The target is a dehydrogenase from Cellvibrionaceae.

Target sequence: MSTSYFQFHQTLLQNLYQFTDQTLDASHRTEEDQELMAQLKLLCDSEVIDEDFIATGQRALCKIVAAYPHIAPQTPRDLFWLFGGDCLHYMPDEEIAKYQSLDELRFDAEQNNTDFDYEGERGKAFGLH

Starting minibinder: SLKRIMMEYGPIPVKPEHYEPFVEALSREMGASKSLVREVMEELREKGRLTIRSIFYEVRKRQ

Computed backbone of the complex, before any changes:
């Protein structure tokens, strides 16, 4: 069964939310911790990729990189590509080029009304076989 | 620059009030005619796929 682009990223967001929730001490959460958790929850609950979703994601990921070194390494690179903006500053050009090529394949499939297995094609593009 | 446009707006759906500014900017940065950029933007808008990433790919493909 093909994995849609949106479903693929939603799984990553849910995993990141769970990891962050488990990593942050529930009895000692700062206001910044609570804001991060709220941002990640909003992303997990989103049903569309719109301007608010992208802006929230950019803020959350940049905060993780800047202030959460124990969470940052567990943040999938796919999310940095998805949200773009300042997130792309953390990605080398070679990595960006691979994600861009993967997106072009997805776009071609959409134009041809063909099903696109995003996770499967991503595996090929990054040599995960 | 094209890189800044792609970075800042790439995944964001393009709003109608921004159509002409992006036509101007993308035509200049990609060396494509404004008529080509408008045509691509209209097609993608009708399909519900109007983002800067989608416009860039399609314009480059047609050049």
């Amino acid at each position: 069964m093909s994995t849609s682009y949106f479903q693929f990223h939603q799984t990553l967001l849910q995993n990141l939310y769970q990891f962050t929730d488990q990593t942050l001490d529930a009895s000692h959460r700062t206001e910044e911790d609570q804001e991060l958790m709220a941002q990640l929850k909003l992303l997990c609950d989103s049903e569309v990729i719109d301007e608010d979703f992208i802006a929230t994601g950019q803020r959350a990921l940049c905060k993780i990189v800047a202030a959460y070194p124990h969470i940052a390494p567990q943040t999938p690179r796919d999310l940095f590509w998805l949200f773009g903006g300042d997130c792309l500053h953390y990605m080398p050009d070679e990595e960006i080029a691979k994600y861009q090529s993967l997106d072009e394949l997805r776009f071609d499939a959409e134009q041809n009304n063909t099903d696109f297995d995003y996770e499967g094609e991503r595996g090929k593009a990054f040599g995960l076989h | 620059s094209l890189k800044r446009i792609m970075m800042e707006y790439g995944p964001i759906p393009v709003k109608p009030e921004h159509y002409e500014p992006f036509v101007e900017a993308l035509s200049r940065e990609m060396g494509a005619s404004k008529s080509l950029v408008r045509e691509v933007m209209e097609e993608l808008r009708e399909k519900g796929r109007l983002t800067i990433r989608s416009i860039f790919y399609e314009v480059r493909k047609r050049q």

All structures and outcomes here are computed, so statements about binding describe predicted interface quality, untested by experiment.

## Trial 1: Positions 11, 53 and 61

What happens if the binder takes Pro11 to Ser, Arg53 to Val and Lys61 to Glu together? On the target, Pro11 rests against Ile54 and Phe83, Arg53 contacts Trp81, and Lys61 pairs with Asp108 and Gln111.

The combination is predicted to diminish binding greatly. No reliable pose emerges, and no single change can be blamed, though Glu61 might repel the target's Asp108.

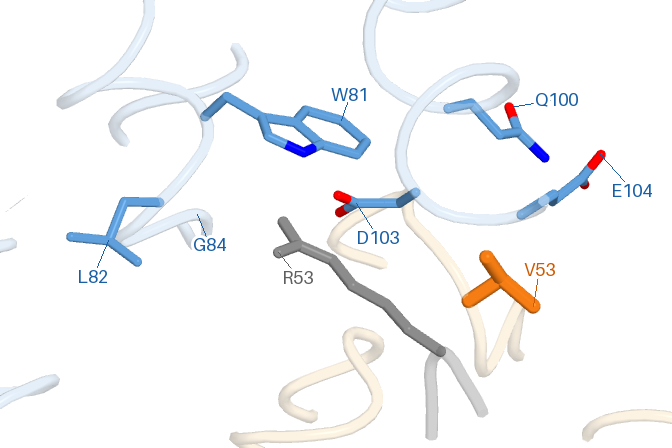
Arg53 to Val, with the old side chain gray, the new one orange, and target residues including Trp81 and Asp103 blue. Each close-up shows one of several predicted models, with close polar atoms joined by dashes; the discussion ignores those that don't recur across predictions.

## Trial 2: Position 53

What about Arg53 to Leu alone? This arginine in the binder's fourth helix lies against target Trp81 and hydrogen-bonds to its backbone.

The variant is a poorer predicted binder, with uncertain placement. Leucine's side chain cannot donate that bond, which probably matters.

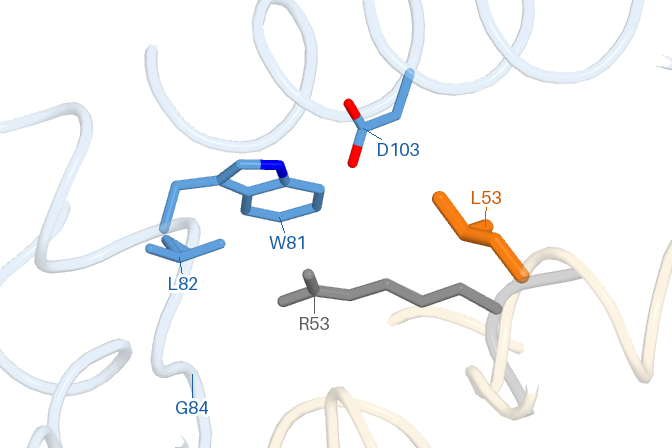
Arg53 to Leu beside target Trp81 and Asp103.

## Trial 3: Position 57

Also in the fourth helix, Tyr57 lies across target Glu104, Phe107 and Asp108, hydrogen-bonding to the last. How does Tyr57 to Val fare?

The modelled interface deteriorates sharply, leaving no dependable pose. Valine presumably offers too little reach, and it has no hydroxyl.

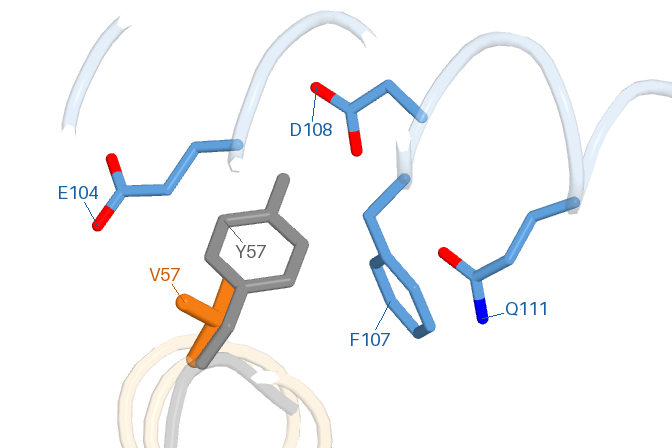
Tyr57 to Val, overlaid on the earlier pose, near target Glu104, Phe107 and Asp108.

## Trial 4: Positions 7, 56 and 58

What follows from Met7 to Gln, Phe56 to Gln and Glu58 to Asn? Met7, in the first helix, presses on target Leu88 and His89; the other two only graze target Gln100 and Gln111, respectively.

The set is computed to be highly unfavorable, and docking becomes uncertain. Losing hydrophobic side chains may contribute, but the effects cannot be separated.

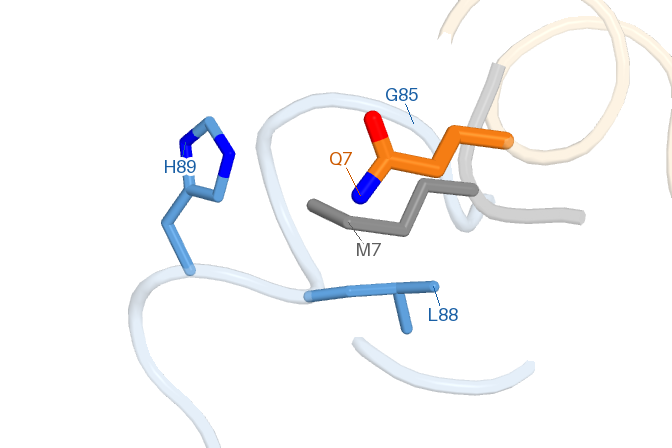
Met7 to Gln beside target Gly85, Leu88 and His89.

## Trial 5: Position 45

Arg45, in the binder's third helix, has no lasting contact with the target. What does Arg45 to Lys do?

It is predicted to boost binding, and this variant replaces the start as the working design. Lysine makes no steady contact either, so contacts do not explain the gain.

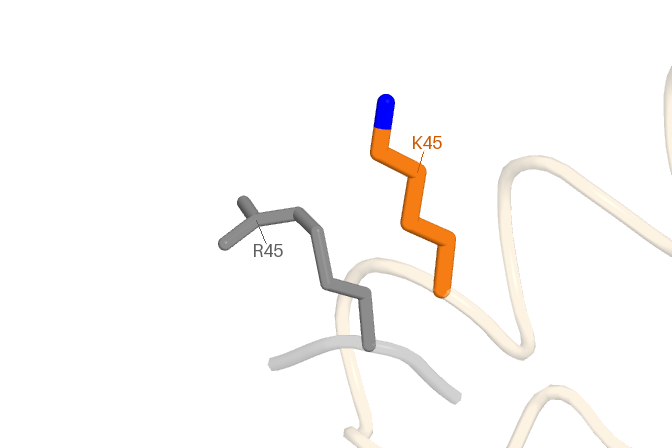
Arg45 to Lys, with no target residue close enough to draw.

## Trial 6: Position 57

The binder's Tyr57 touches target Phe107 and two acids, Glu104 and Asp108. How does Tyr57 to Arg suit them?

The result is far inferior by the score and has no trustworthy pose. Together with valine, it suggests that the site prefers an aromatic ring even to a complementary charge.

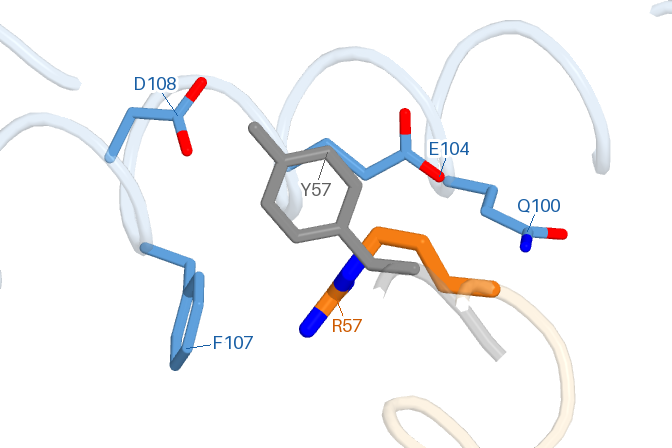
Tyr57 to Arg near target Glu104, Phe107 and Asp108.

## Trial 7: Position 49

From a binder loop, Arg49 leans on target Glu110 and forms a salt bridge with it. What comes of Arg49 to Pro?

Predicted binding diminishes steeply, and placement is unreliable. Proline removes the charge and restricts the backbone; either could be responsible.

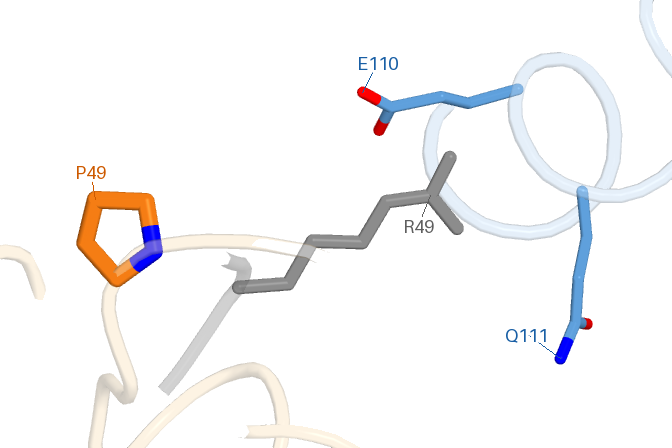
Arg49 to Pro, overlaid on the earlier pose, near target Glu110 and Gln111.

## Trial 8: Position 49

How does Arg49 to Val behave at that same contact with target Glu110?

It too gives a much poorer predicted binder without a settled pose. Proline's ring is therefore unlikely to be the whole explanation; this loop may prefer a long, flexible, polar residue.

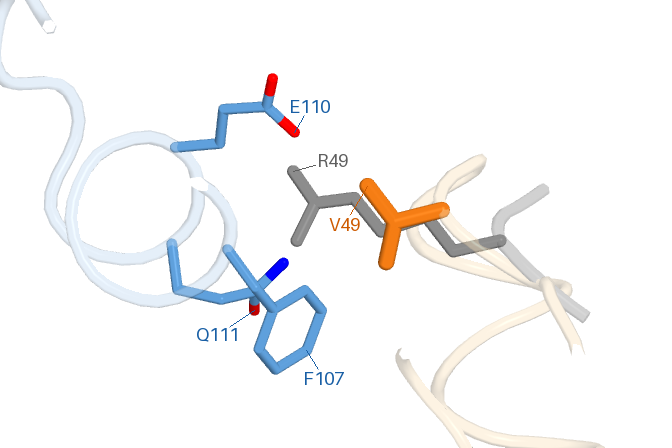
Arg49 to Val near target Phe107, Glu110 and Gln111.

## Trial 9: Position 60

Arg60 forms a salt bridge from the binder's fourth helix to target Glu104. What is the effect of Arg60 to Thr?

It is computed to be strongly unfavorable, with no convincing placement. Short, neutral threonine cannot make the bridge, and its branching may also weaken the helix.

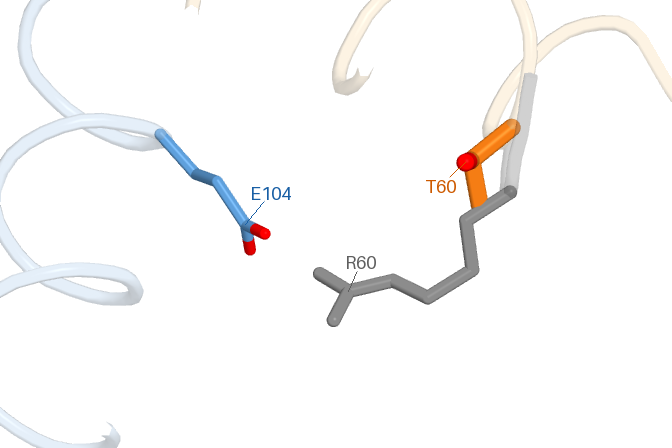
Arg60 to Thr beside target Glu104.

## Trial 10: Position 53

With Lys45 in the working design, Arg53 touches target Phe107 as well as Trp81. How does Arg53 to Leu fare now?

The modelled interface deteriorates severely, and the pose is again uncertain. The missing hydrogen bond to the target's backbone remains a likely cause.

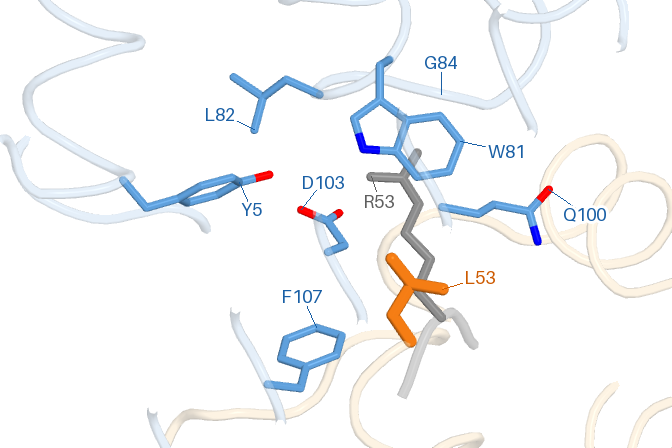
Arg53 to Leu among target Trp81, Asp103 and Phe107.

## Trial 11: Position 53

What does Arg53 to Phe bring to those two aromatic target neighbors, Trp81 and Phe107?

It is predicted to diminish binding markedly and yields no clear pose. A ring apparently cannot substitute for arginine's polar tip.

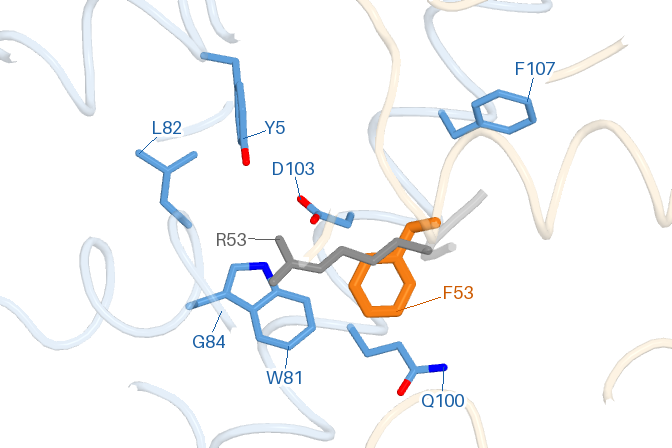
Arg53 to Phe among target Trp81, Asp103 and Phe107.

## Trial 12: Position 58

The binder's Glu58 just brushes target Gln111. What happens when Glu58 to Asp shortens it by one carbon?

This variant is far inferior by the score and cannot be placed reliably. So faint a contact explains little; aspartate's weaker tendency to form helices is one possibility.

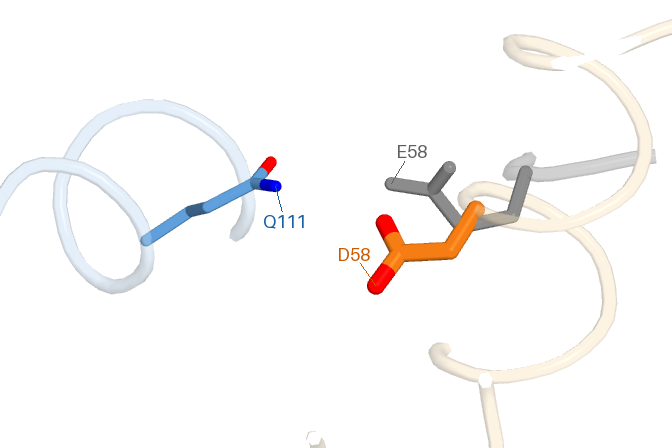
Glu58 to Asp near target Gln111.

## Trial 13: Positions 12, 54 and 56

How do Ile12 to Leu, Ser54 to Glu and Phe56 to Val act together? The binder's loop residue Ile12 meets target Glu51 and Ile54, while its Ser54 and Phe56 skim target Phe107 and Gln100, respectively.

They are predicted to boost binding greatly, and all three enter the working design. Leu12 additionally reaches target Asp50, Glu54 settles against target Phe107 despite the like-charged Glu110 nearby, and Val56 stays peripheral. Elsewhere, binder Met7 gains target Gly85, and binder Arg53 forms a salt bridge with target Asp103, while binder Arg49 releases Glu110. Broader packing and the new bridge may explain the gain, though no change earns individual credit.

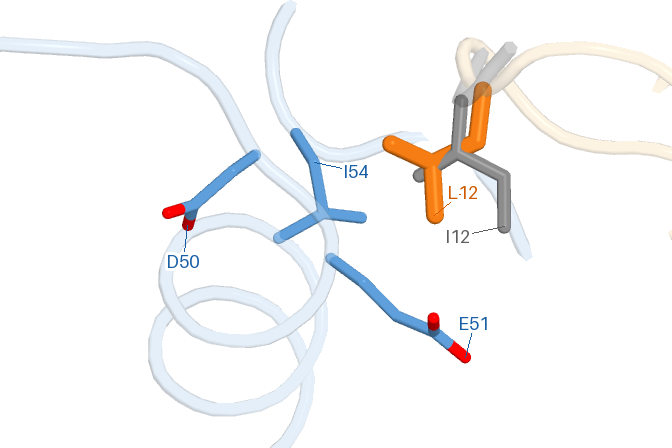
Ile12 to Leu beside target Asp50, Glu51 and Ile54.

## Trial 14: Position 54

The binder's Glu54 sits on target Phe107, close to acidic Glu110. What does reversing its charge with Glu54 to Arg do?

Predicted binding is about the same, so the working design keeps Glu54. Arg54 retains the packing, and both it and binder Arg49 pair with Glu110. However, it also approaches the target's positive Arg106, so attraction and repulsion may cancel.

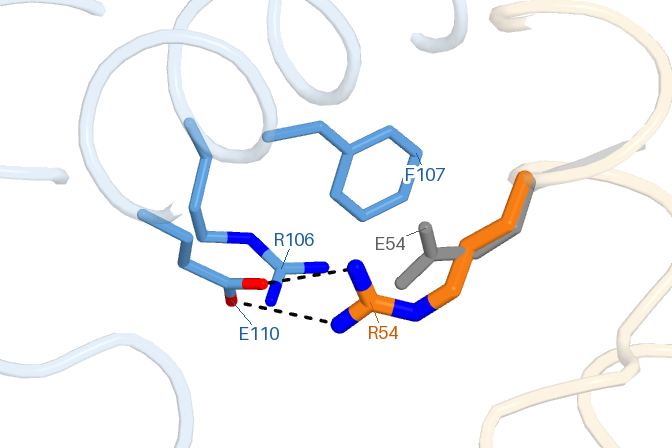
Glu54 to Arg near target Arg106, Phe107 and Glu110.

## Trial 15: Position 22

Phe22, in the binder's second helix, makes no persistent target contact. What results from Phe22 to Val?

The modelled interface improves substantially, and Val22 joins the working design. It has no steady contact itself, but binder Lys3 and Met6 now rest on target His89 and Leu88, respectively. Perhaps the smaller side chain lets the first helix settle differently.

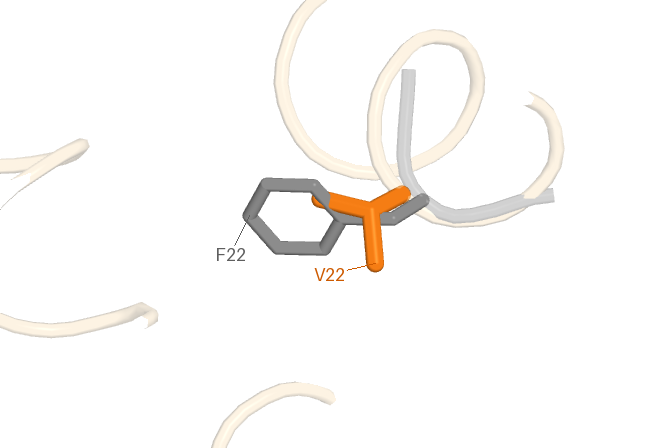
Phe22 to Val, with no target residue near enough to show.

## Trial 16: Position 53

The binder's Arg53 now engages target Trp81, Gln100, Asp103 and Phe107. How does Arg53 to Trp compare?

It makes a far poorer predicted binder. Tryptophan lies against Trp81, Gln100 and Phe107, but the hydrogen bonds and the Asp103 salt bridge vanish, along with some first-helix packing. Bulk seems unable to repay those losses.

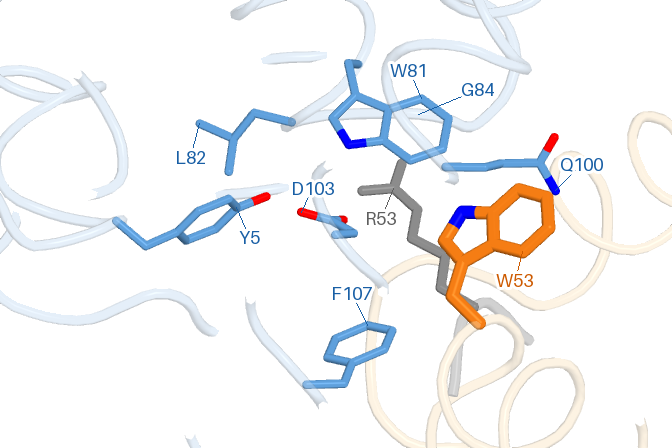
Arg53 to Trp among target Trp81, Gln100, Asp103 and Phe107.

## Trial 17: Position 53

And what of Arg53 to Ile, a smaller residue amid the same partners?

It is computed to be very unfavorable. Isoleucine still touches target Trp81 and Phe107 but makes none of the polar bonds, again suggesting that packing alone is insufficient. Binder Lys3 also loses target His89, while binder Arg49 gains packing against target Glu110.

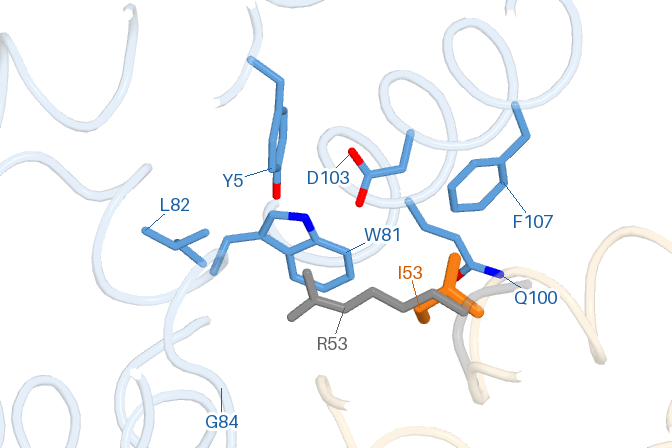
Arg53 to Ile among target Trp81, Asp103 and Phe107.

## Trial 18: Positions 3, 11 and 58

What do Lys3 to Tyr, Pro11 to Ala and Glu58 to Asp do jointly? Lys3 hydrogen-bonds to the target backbone at Leu88 and Met91 and touches His89 and Ile96. Pro11 rests on target Ile54 and Phe83, and Glu58 now hydrogen-bonds to target Gln111.

The modelled interface deteriorates greatly. Tyr3 lies against target Asp93, Ile96 and Ala97 without the backbone bonds, Ala11 scarcely reaches its patch, and Asp58 loses contact. Binder Met6 and Met7 shed some packing, although Lys61 gains a salt bridge to target Asp108. Any of these losses could contribute.

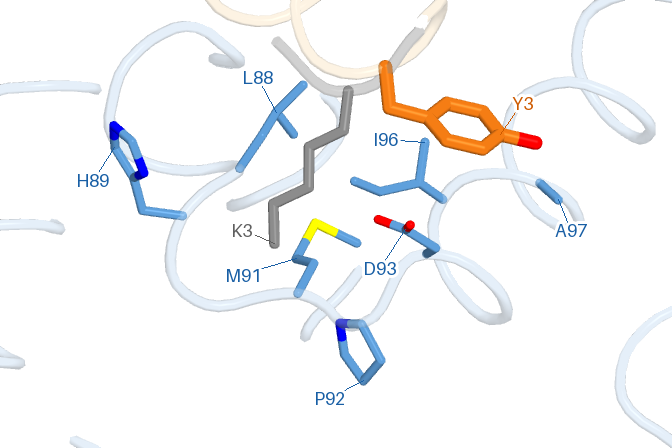
Lys3 to Tyr near target Leu88, His89, Met91, Asp93 and Ile96.

## Trial 19: Position 60

Where the binder pairs with target Glu104, what does Arg60 to Lys do?

The variant is roughly level by the score, and the working design retains Arg60. Lysine lies against Glu104 and preserves the salt bridge. Set beside threonine, this suggests that a long, positive side chain is what counts.

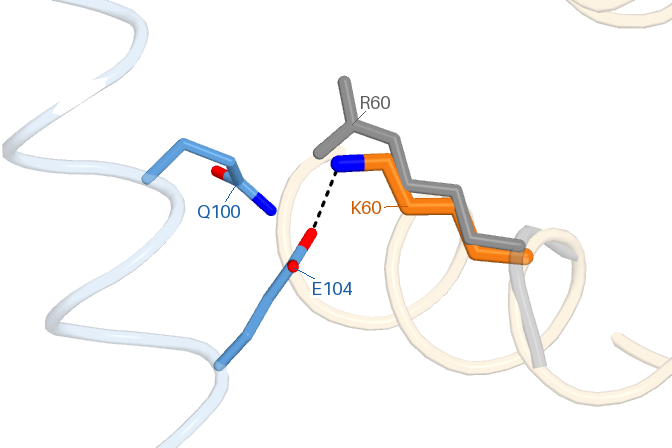
Arg60 to Lys near target Gln100 and Glu104.

## What the predictions favor

The best design overall carries Ile12 to Leu, Phe22 to Val, Arg45 to Lys, Ser54 to Glu and Phe56 to Val. It is a far better predicted binder than the start, with a confidently modelled interface.

Its sequence: SLKRIMMEYGPLPVKPEHYEPVVEALSREMGASKSLVREVMEELKEKGRLTIREIVYEVRKRQ

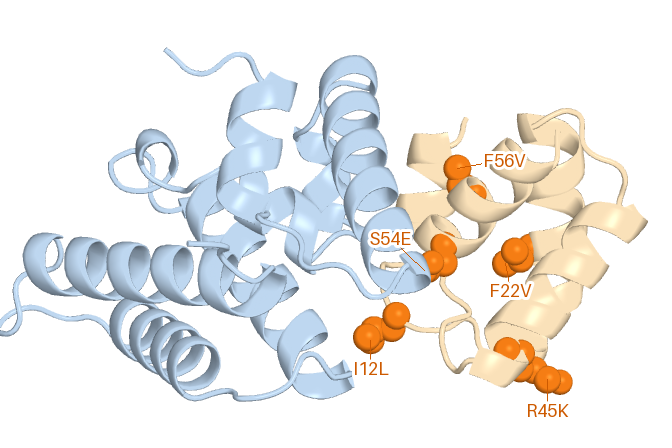
The final complex, with the target pale blue, the binder pale orange, and side chains that differ from the start as orange spheres.

Along the binder's fourth helix, the predictions favor arginine at 53, bonding to target Asp103 and the backbone of Trp81; tyrosine at 57, covering target Phe107 and bonding to Asp108; and arginine or lysine at 60, facing target Glu104. Binder position 54 accepts glutamate or arginine, while 58 prefers glutamate and loop position 49 prefers arginine.

Elsewhere, the favored binder sets hydrophobic Met6 and Met7 against target Leu88, and Pro11 and Leu12 against target Ile54. Its Lys3 bonds to the target backbone, Lys15 to target Glu51 and Lys61 to target Gln111, though none of these positions is tested alone. Away from the interface, the predictions favor binder Val22 and Lys45.

They disfavor hydrophobic replacements at binder position 53, valine or arginine at 57, proline or valine at 49, aspartate at 58 and threonine at 60. In these models, the target rewards side chains that both cover its nonpolar surface and reach its acids and backbone oxygens.